# Mutating a minibinder against nicotinate-nucleotide adenylyltransferase

The surface this binder covers on nicotinate-nucleotide adenylyltransferase from Teredinibacter turnerae is mostly loops, with a few helical stretches, and it mixes aromatic side chains with charged ones. The binder is a helical protein of 93 residues. All structures and binding effects here come from computation rather than experiment.

Target sequence: MAAASIGVLGSAFNPPHNGHADVVAQALAEFDRVLLVPSYRHAFGKNMLPYHWRLQMVAALVEAIADDRVALFDIEKSLAEMQDDPMRPVYTYDVLAETERRFPNAKIAFIVGPDNAATSTWQKFYRGDEIVARWSLWPAAERIPVRSSDIRAQVELGIYPSSAQCPPEVARLLRACLTDSSHK

Starting binder: NEDDEEVDDEMMDEFPQVYEYAMALIYDNLHEMYKKNPNPTDEEIEELEKKLLEEFKEYVDEQGDYSDDQKRRFYRRFRRYFRELARRYFGRR

Co-folded model of the target and the binder:
Amino acid sequence: MAAASIGVLGSAFNPPHNGHADVVAQALAEFDRVLLVPSYRHAFGKNMLPYHWRLQMVAALVEAIADDRVALFDIEKSLAEMQDDPMRPVYTYDVLAETERRFPNAKIAFIVGPDNAATSTWQKFYRGDEIVARWSLWPAAERIPVRSSDIRAQVELGIYPSSAQCPPEVARLLRACLTDSSHK
Amino acid sequence: NEDDEEVDDEMMDEFPQVYEYAMALIYDNLHEMYKKNPNPTDEEIEELEKKLLEEFKEYVDEQGDYSDDQKRRFYRRFRRYFRELARRYFGRR
């Protein structure tokens, strides 16, 4: 019996958008499941949206995709909390190892941009030789060139994202997130 | 001066592989420095920053055909990450 295949998409999702959805659509042609893993422990960026809001926005992205093979995989916070050194980042190796622990019979691939598919790129990562030896790298094409940074820049100008940039519910949650401190 | 600018976190959002390499490089070296000497001089910290930035530049050059502007943004963000983590280890700035 063939092992289930899992694609893992790690990203800040700050906010999530239609570019992420398109990467997932590409991955669904190849994998039995696609897991979206929002970054935690990114406190070095002043413009990072709060983790719990990003989780809600990723959940909304998953709902808009409307495919039960796709799930939010909220593990980075718990991985960070298990670490002895609070300053240590959660690395790709840690995410993949936990995914393997939770899905021990799965073939796991890490979804990457096309410029980052080269083995030499990943050998420089924390335990990169182990990553390329144990799991696959799966390159996605950039077909929908939406960037989280562009969305954040236009929001600074008072312009919330259109349906061409992200699903309507993600835009609604982004607006709610940005006004939350004003209405508590 | 590139310090204290409100710089968009494009690297973390759109280039997660570049971001993780930067963070791993910075963390491993600052953690090791702290273990050996929790009270380094400002000069020692600056020398480490310069060394790691040069290593990061080599990595960025190997990754792809980034524009000069994109590379400058990556290097500026790298220095910010380094300085933030150094501050947390050594109580500077």

At the start, binder helix 1 lies near target R147, S148 and R152, and helix 2 crosses target Y91 and F125. Helix 3 reaches target K124, while helix 4 covers target F44 and M87. Each variant is made from the best design so far, called the parent, and compared with it. Mutations are always in the binder.

## 1. E20L/R80Y

In short, E20L/R80Y leaves predicted binding about where it was. Binder E20 hydrogen bonds to target T92 and rests against Y91, whereas leucine only grazes target H42. On helix 4, tyrosine replaces a positive charge near target K46 and contacts F44. The pose shifts, and a gain may be offsetting a loss. Neither mutation is kept.

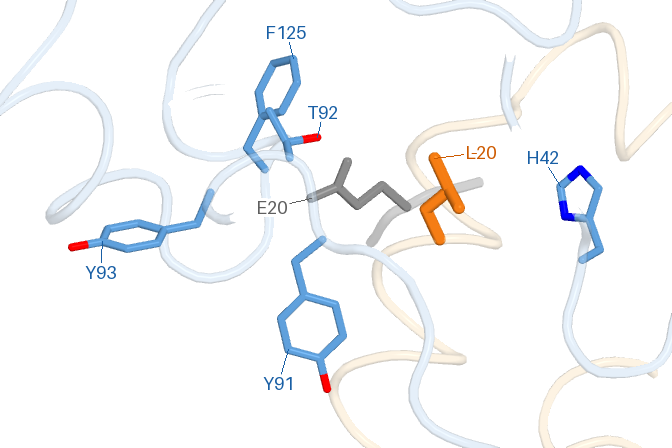
E20L near target H42, Y91 and T92, with the old side chain gray, the new one orange and target residues blue. In every panel, a dashed line is a polar contact in that particular model; only those that persist from model to model count as bonds in the text.

## 2. A24K/Q63M

Swap in A24K/Q63M and the design is predicted to bind more strongly. On helix 2, lysine keeps alanine's contact with target Y91 and also reaches Y126. On helix 3, methionine gives up a hydrogen bond to target T121 but lies against both T121 and K124.

Longer, flexible side chains may cover this area better. However, the pose also shifts, with binder D9 replacing D8 and D13 as the salt-bridge partner of target R152. Neither mutation can take sole credit, and both enter the new parent.

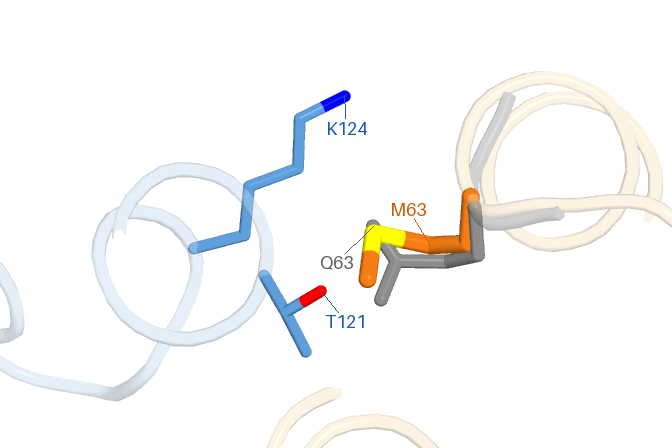
Q63M beside target T121 and K124, with the old binder laid onto the new pose.

## 3. P16M

The verdict on P16M is essentially unchanged binding in the prediction. Proline in helix 2 already touches target F125, and methionine extends to target F110 as well. Elsewhere, binder R77 loses a hydrogen bond to the backbone of target F44. The extra nonpolar contact brings no net benefit, so proline stays.

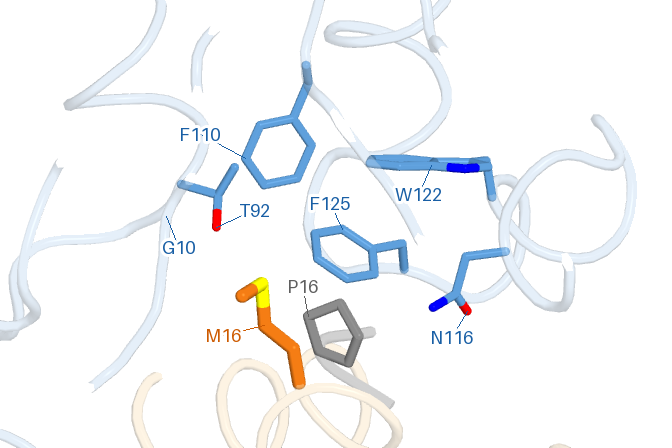
P16M with target F110, W122 and F125.

## 4. E84D

For E84D, modelled binding moves in no clear direction. This helix 4 glutamate only brushes target K46, and aspartate just brushes target A43. Keeping the charge at such a loosely engaged position probably changes little. The parent stands.

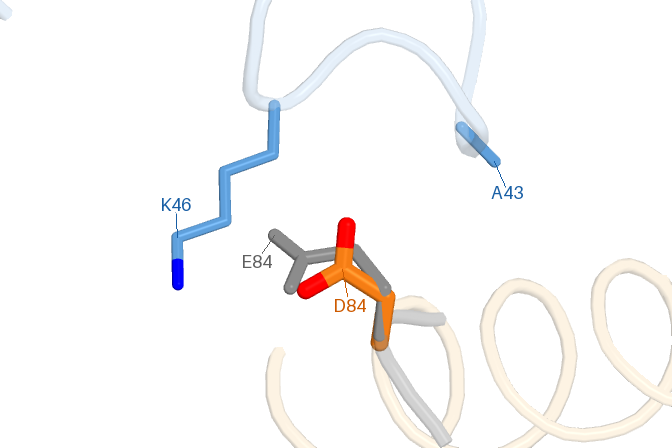
E84D with target A43 and K46.

## 5. R87G

Put in R87G and the binder is expected to bind much like the parent. Arginine on helix 4 sits near the like charge of target K46, while glycine has no lasting contact. Binder R80 now approaches that same lysine, which may cancel any relief from repulsion. The mutation is dropped.

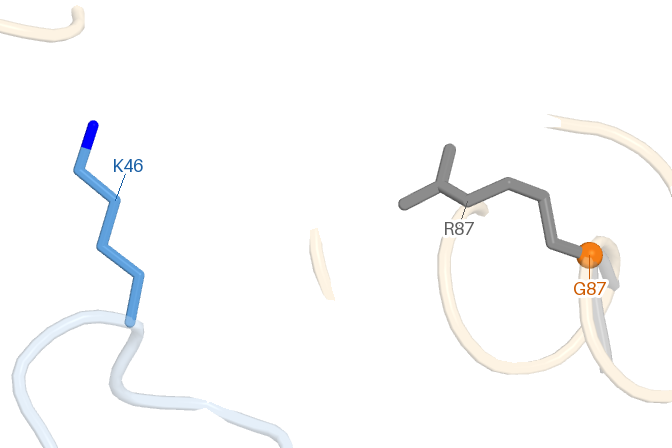
R87G beside target K46.

## 6. Y59E

The verdict on Y59E is improved predicted binding. Tyrosine on helix 3 leans against target K124, and glutamate preserves that contact while adding a salt bridge. Pairing with the lysine's charge plausibly explains the gain, which comes despite a lost hydrogen bond between binder Q17 and target N116. Y59E joins the parent.

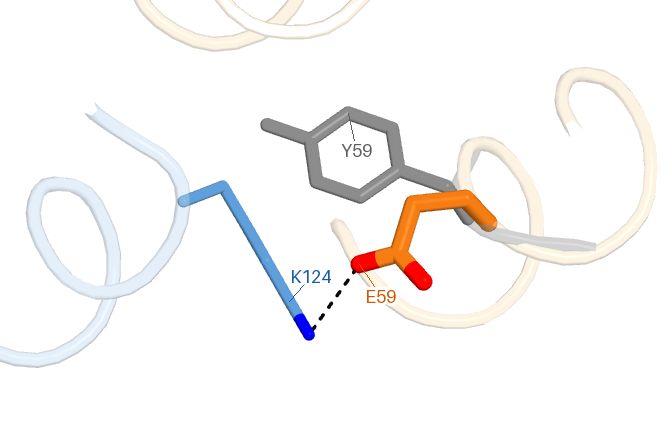
Y59E beside target K124.

## 7. E10Q/P16T

The upshot of E10Q/P16T is no real change in computed binding. Binder E10 on helix 1 hydrogen bonds to target S148 and S149, whereas glutamine retains only the contact with target R147. Threonine at binder position 16 keeps target F125 but loses N116.

The pose shifts and binder D9 loses its salt bridge. New hydrogen bonds, from binder D8 to target S149 and from the binder M11 backbone to target H20, may compensate. Neither mutation is carried forward.

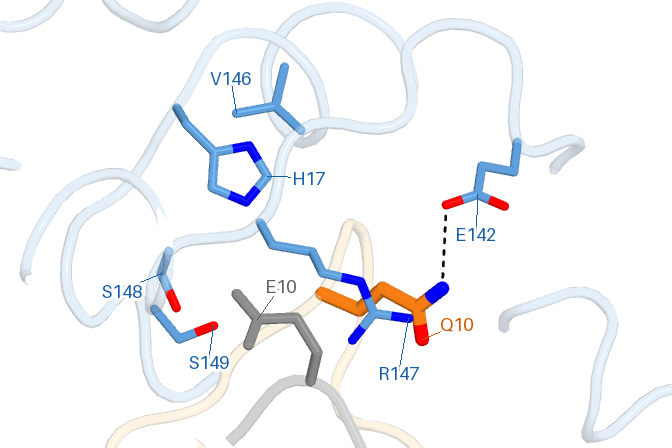
E10Q with target R147, S148 and S149.

## 8. Q17T/E20L

Swap in Q17T/E20L and you get a weaker predicted binder. Both sit on helix 2. Threonine trades glutamine's contact with target T121 for W122 and a hydrogen bond to N116. Leucine again forfeits the hydrogen bonds to target T92, and in the shifted pose binder E10 loses contacts with target R147 and S148.

Losing binder E20 is a reasonable suspect, but E20L is tolerated in variant 1, with another partner and parent, so the blame is uncertain. The parent stays.

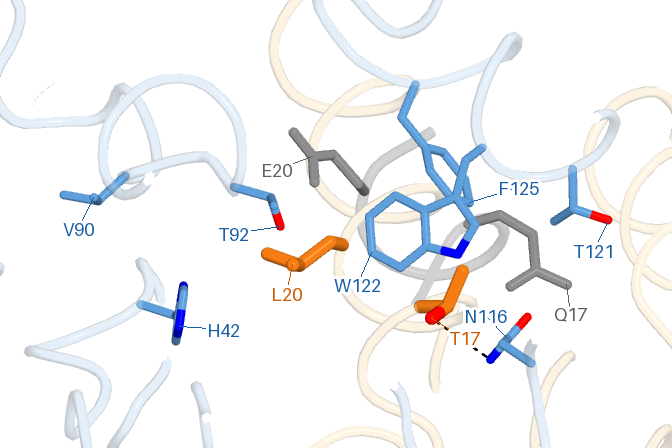
Q17T/E20L with target T92, N116, W122 and F125.

## 9. V7T/E84R

The call on V7T/E84R is about the same predicted binding. Binder V7, in the N-terminal loop, skims target N47, and threonine makes no steady contact. Arginine at binder position 84 only skirts the target loop from F44 to N47. Although the pose shifts, neither position is much engaged before or after, which may explain the tie. Neither mutation is kept.

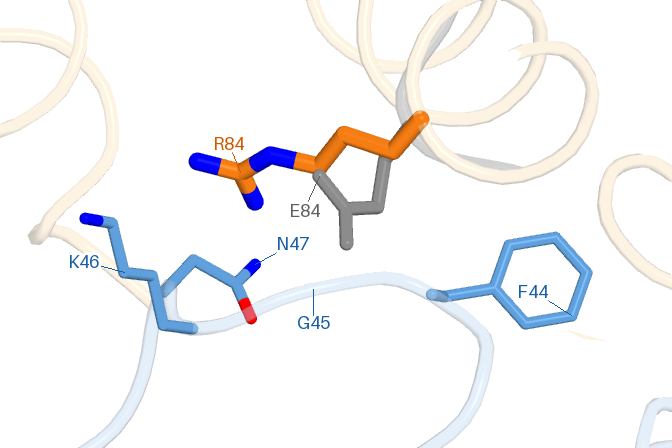
E84R alongside target F44, G45, K46 and N47.

## 10. Q17M/R88Q

In sum, Q17M/R88Q holds modelled binding roughly level. Methionine touches target T121 and F125 just as glutamine does. On helix 4, R88Q removes a like charge near target R41 and preserves contact with M87. Similar packing fits the similar result, and the parent is retained.

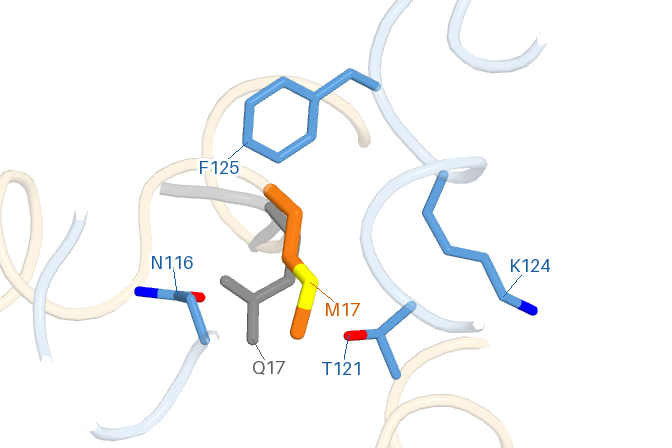
Q17M with target T121, K124 and F125.

## 11. D13I

Introduce D13I and predicted binding weakens. Aspartate on helix 1 hydrogen bonds to target S11, which an isoleucine side chain cannot do. The new residue instead meets target G113, forming a hydrogen bond between backbones. The pose shifts, and binder E10 loses contacts along target R147 to S149. A small polar residue here probably helps seat the helix, and aspartate stays.

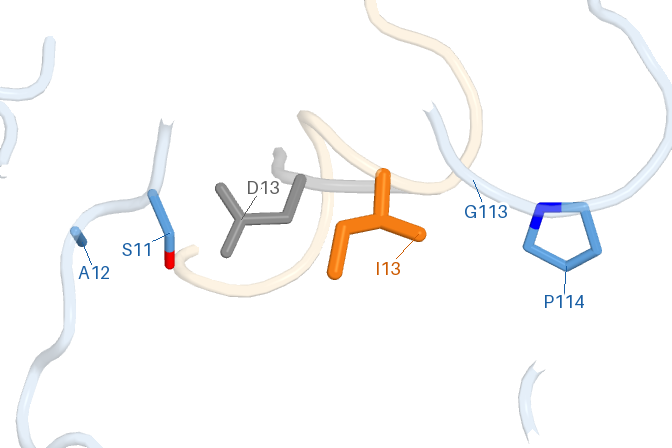
D13I with target S11, A12, G113 and P114.

## 12. R77Y

The verdict on R77Y is better computed binding. Arginine on helix 4 lies against target F44, whereas tyrosine hydrogen bonds to the backbone of target H42. Elsewhere, binder E6 gains a salt bridge with target R152, and binder V7 contacts target M48. A neutral, fairly rigid hydrogen-bonding group may suit a target loop that already carries the positive R41 and K46. R77Y goes into the parent.

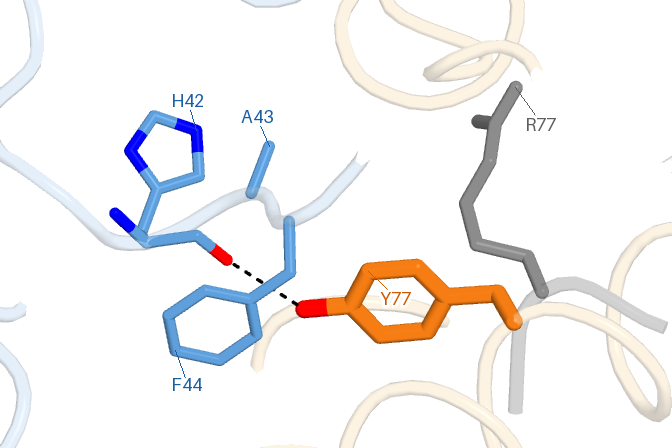
R77Y beside target H42, A43 and F44.

## 13. M12H/E84I

For M12H/E84I, the predicted direction is flat. On helix 1, histidine keeps methionine's contact with target A43 but loses H42. Isoleucine at binder position 84 touches target F44, as glutamate does in this parent, so it finds no new partner. Both mutations are left behind.

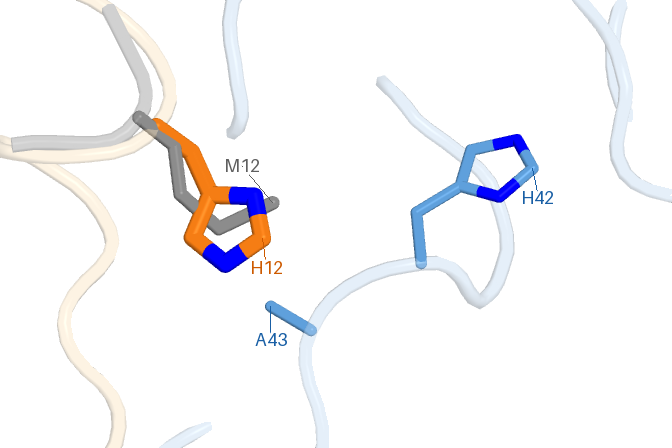
M12H beside target H42 and A43.

## 14. D9K

Swap in D9K and the binder is expected to bind more weakly. Aspartate on helix 1 touches target A12 and forms a salt bridge with R152, while lysine hardly reaches target N14. Binder V7 also loses contact with target N47 and M48. Since variant 7 loses the same bridge at no net cost, the reversed charge or the disturbed binder loop may add to the damage. The parent stands.

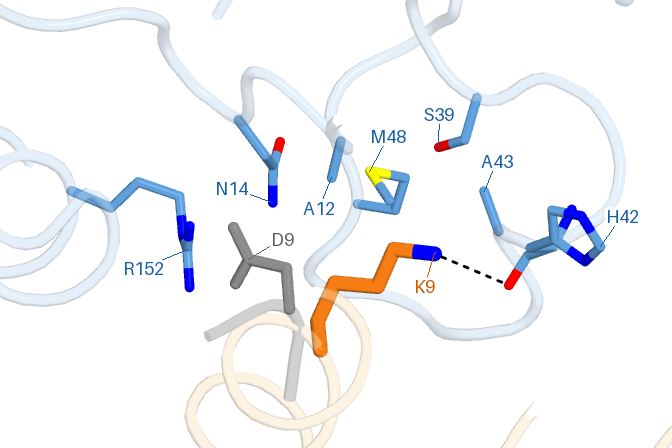
D9K with target A12, N14 and R152.

## 15. E10Y/L85Y

The call on E10Y/L85Y is reduced predicted binding. Tyrosine at binder position 10 loses glutamate's whole hold on target R147, S148 and S149. On helix 4, L85Y adds contact with target F44 and a hydrogen bond to the backbone of target M87.

The loss at position 10 looks the likelier cause, though it is not isolated. Glutamine there, tolerated in variant 7, at least keeps target R147. Neither tyrosine is carried forward.

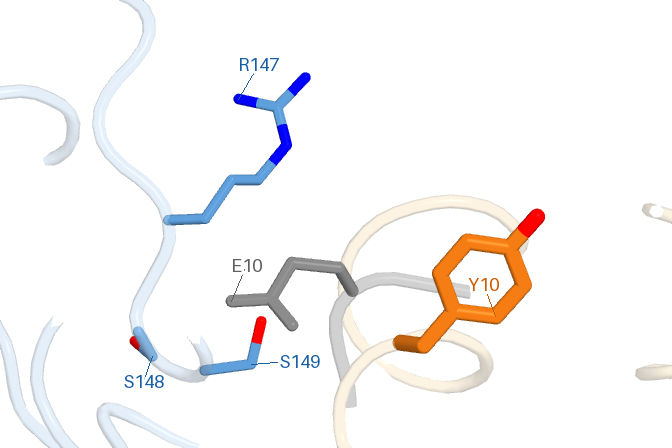
E10Y with target R147, S148 and S149.

## 16. E6P

The bottom line on E6P is little change in modelled binding. This loop glutamate hydrogen bonds to target N47 and pairs with R152, but also sits near the negative target E156. Proline only grazes target R152. Less repulsion, plus new contacts from binder V7 and M12, may balance the lost bonds. The parent is retained.

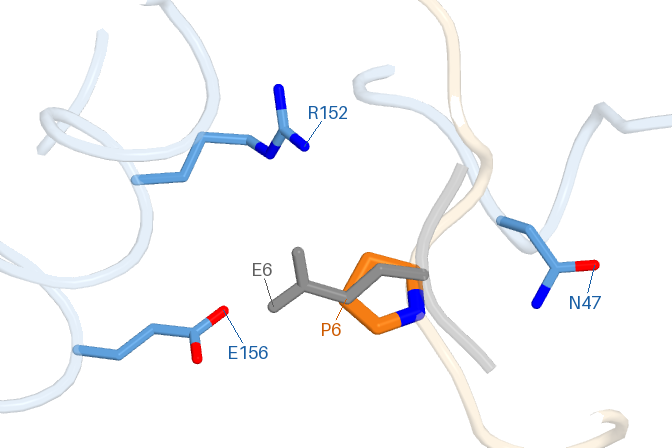
E6P with target N47, R152 and E156.

## The best design and what the target wants

The best design is variant 12, carrying A24K/Y59E/Q63M/R77Y, and its predicted binding is far better than that of the starting binder. The interface is modelled with confidence.

Final binder: NEDDEEVDDEMMDEFPQVYEYAMKLIYDNLHEMYKKNPNPTDEEIEELEKKLLEEFKEEVDEMGDYSDDQKRRFYRYFRRYFRELARRYFGRR

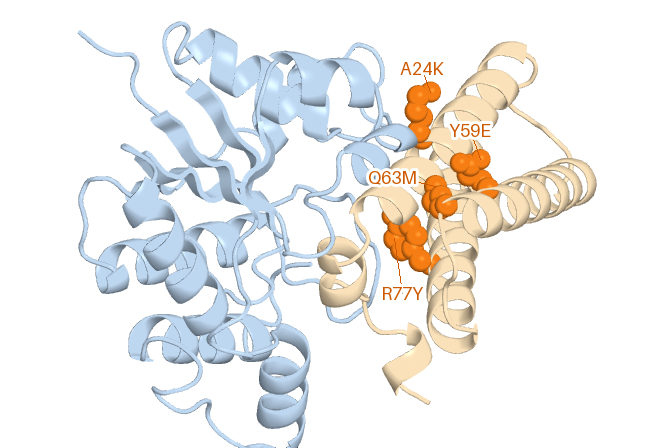
The final complex, with the target pale blue, the binder pale orange and side chains that differ from the start as orange spheres.

The predictions most clearly favor glutamate at binder position 59, opposite target K124, and tyrosine at 77, reaching the backbone of target H42. They also favor binder K24 and M63 as a pair, with long side chains lying against target Y91, Y126 and K124.

On helix 1, they favor keeping the acidic D9 toward target R152 and the small polar D13 toward target S11. Binder E10 and E20 supply hydrogen bonds to target S148, S149 and T92, though the evidence for keeping them is mixed and comes only from double mutations. Binder Y27, H31 and Y89 hydrogen bond to target D85, and binder Y81 covers target F44, but no variant tests these.

The substitutions tried at binder positions 16, 84, 87 and 88 bring no predicted gain. The changes to avoid are a positive charge at position 9, a branched hydrophobic residue at 13 and, less certainly, a bulky aromatic at 10 or leucine at 20.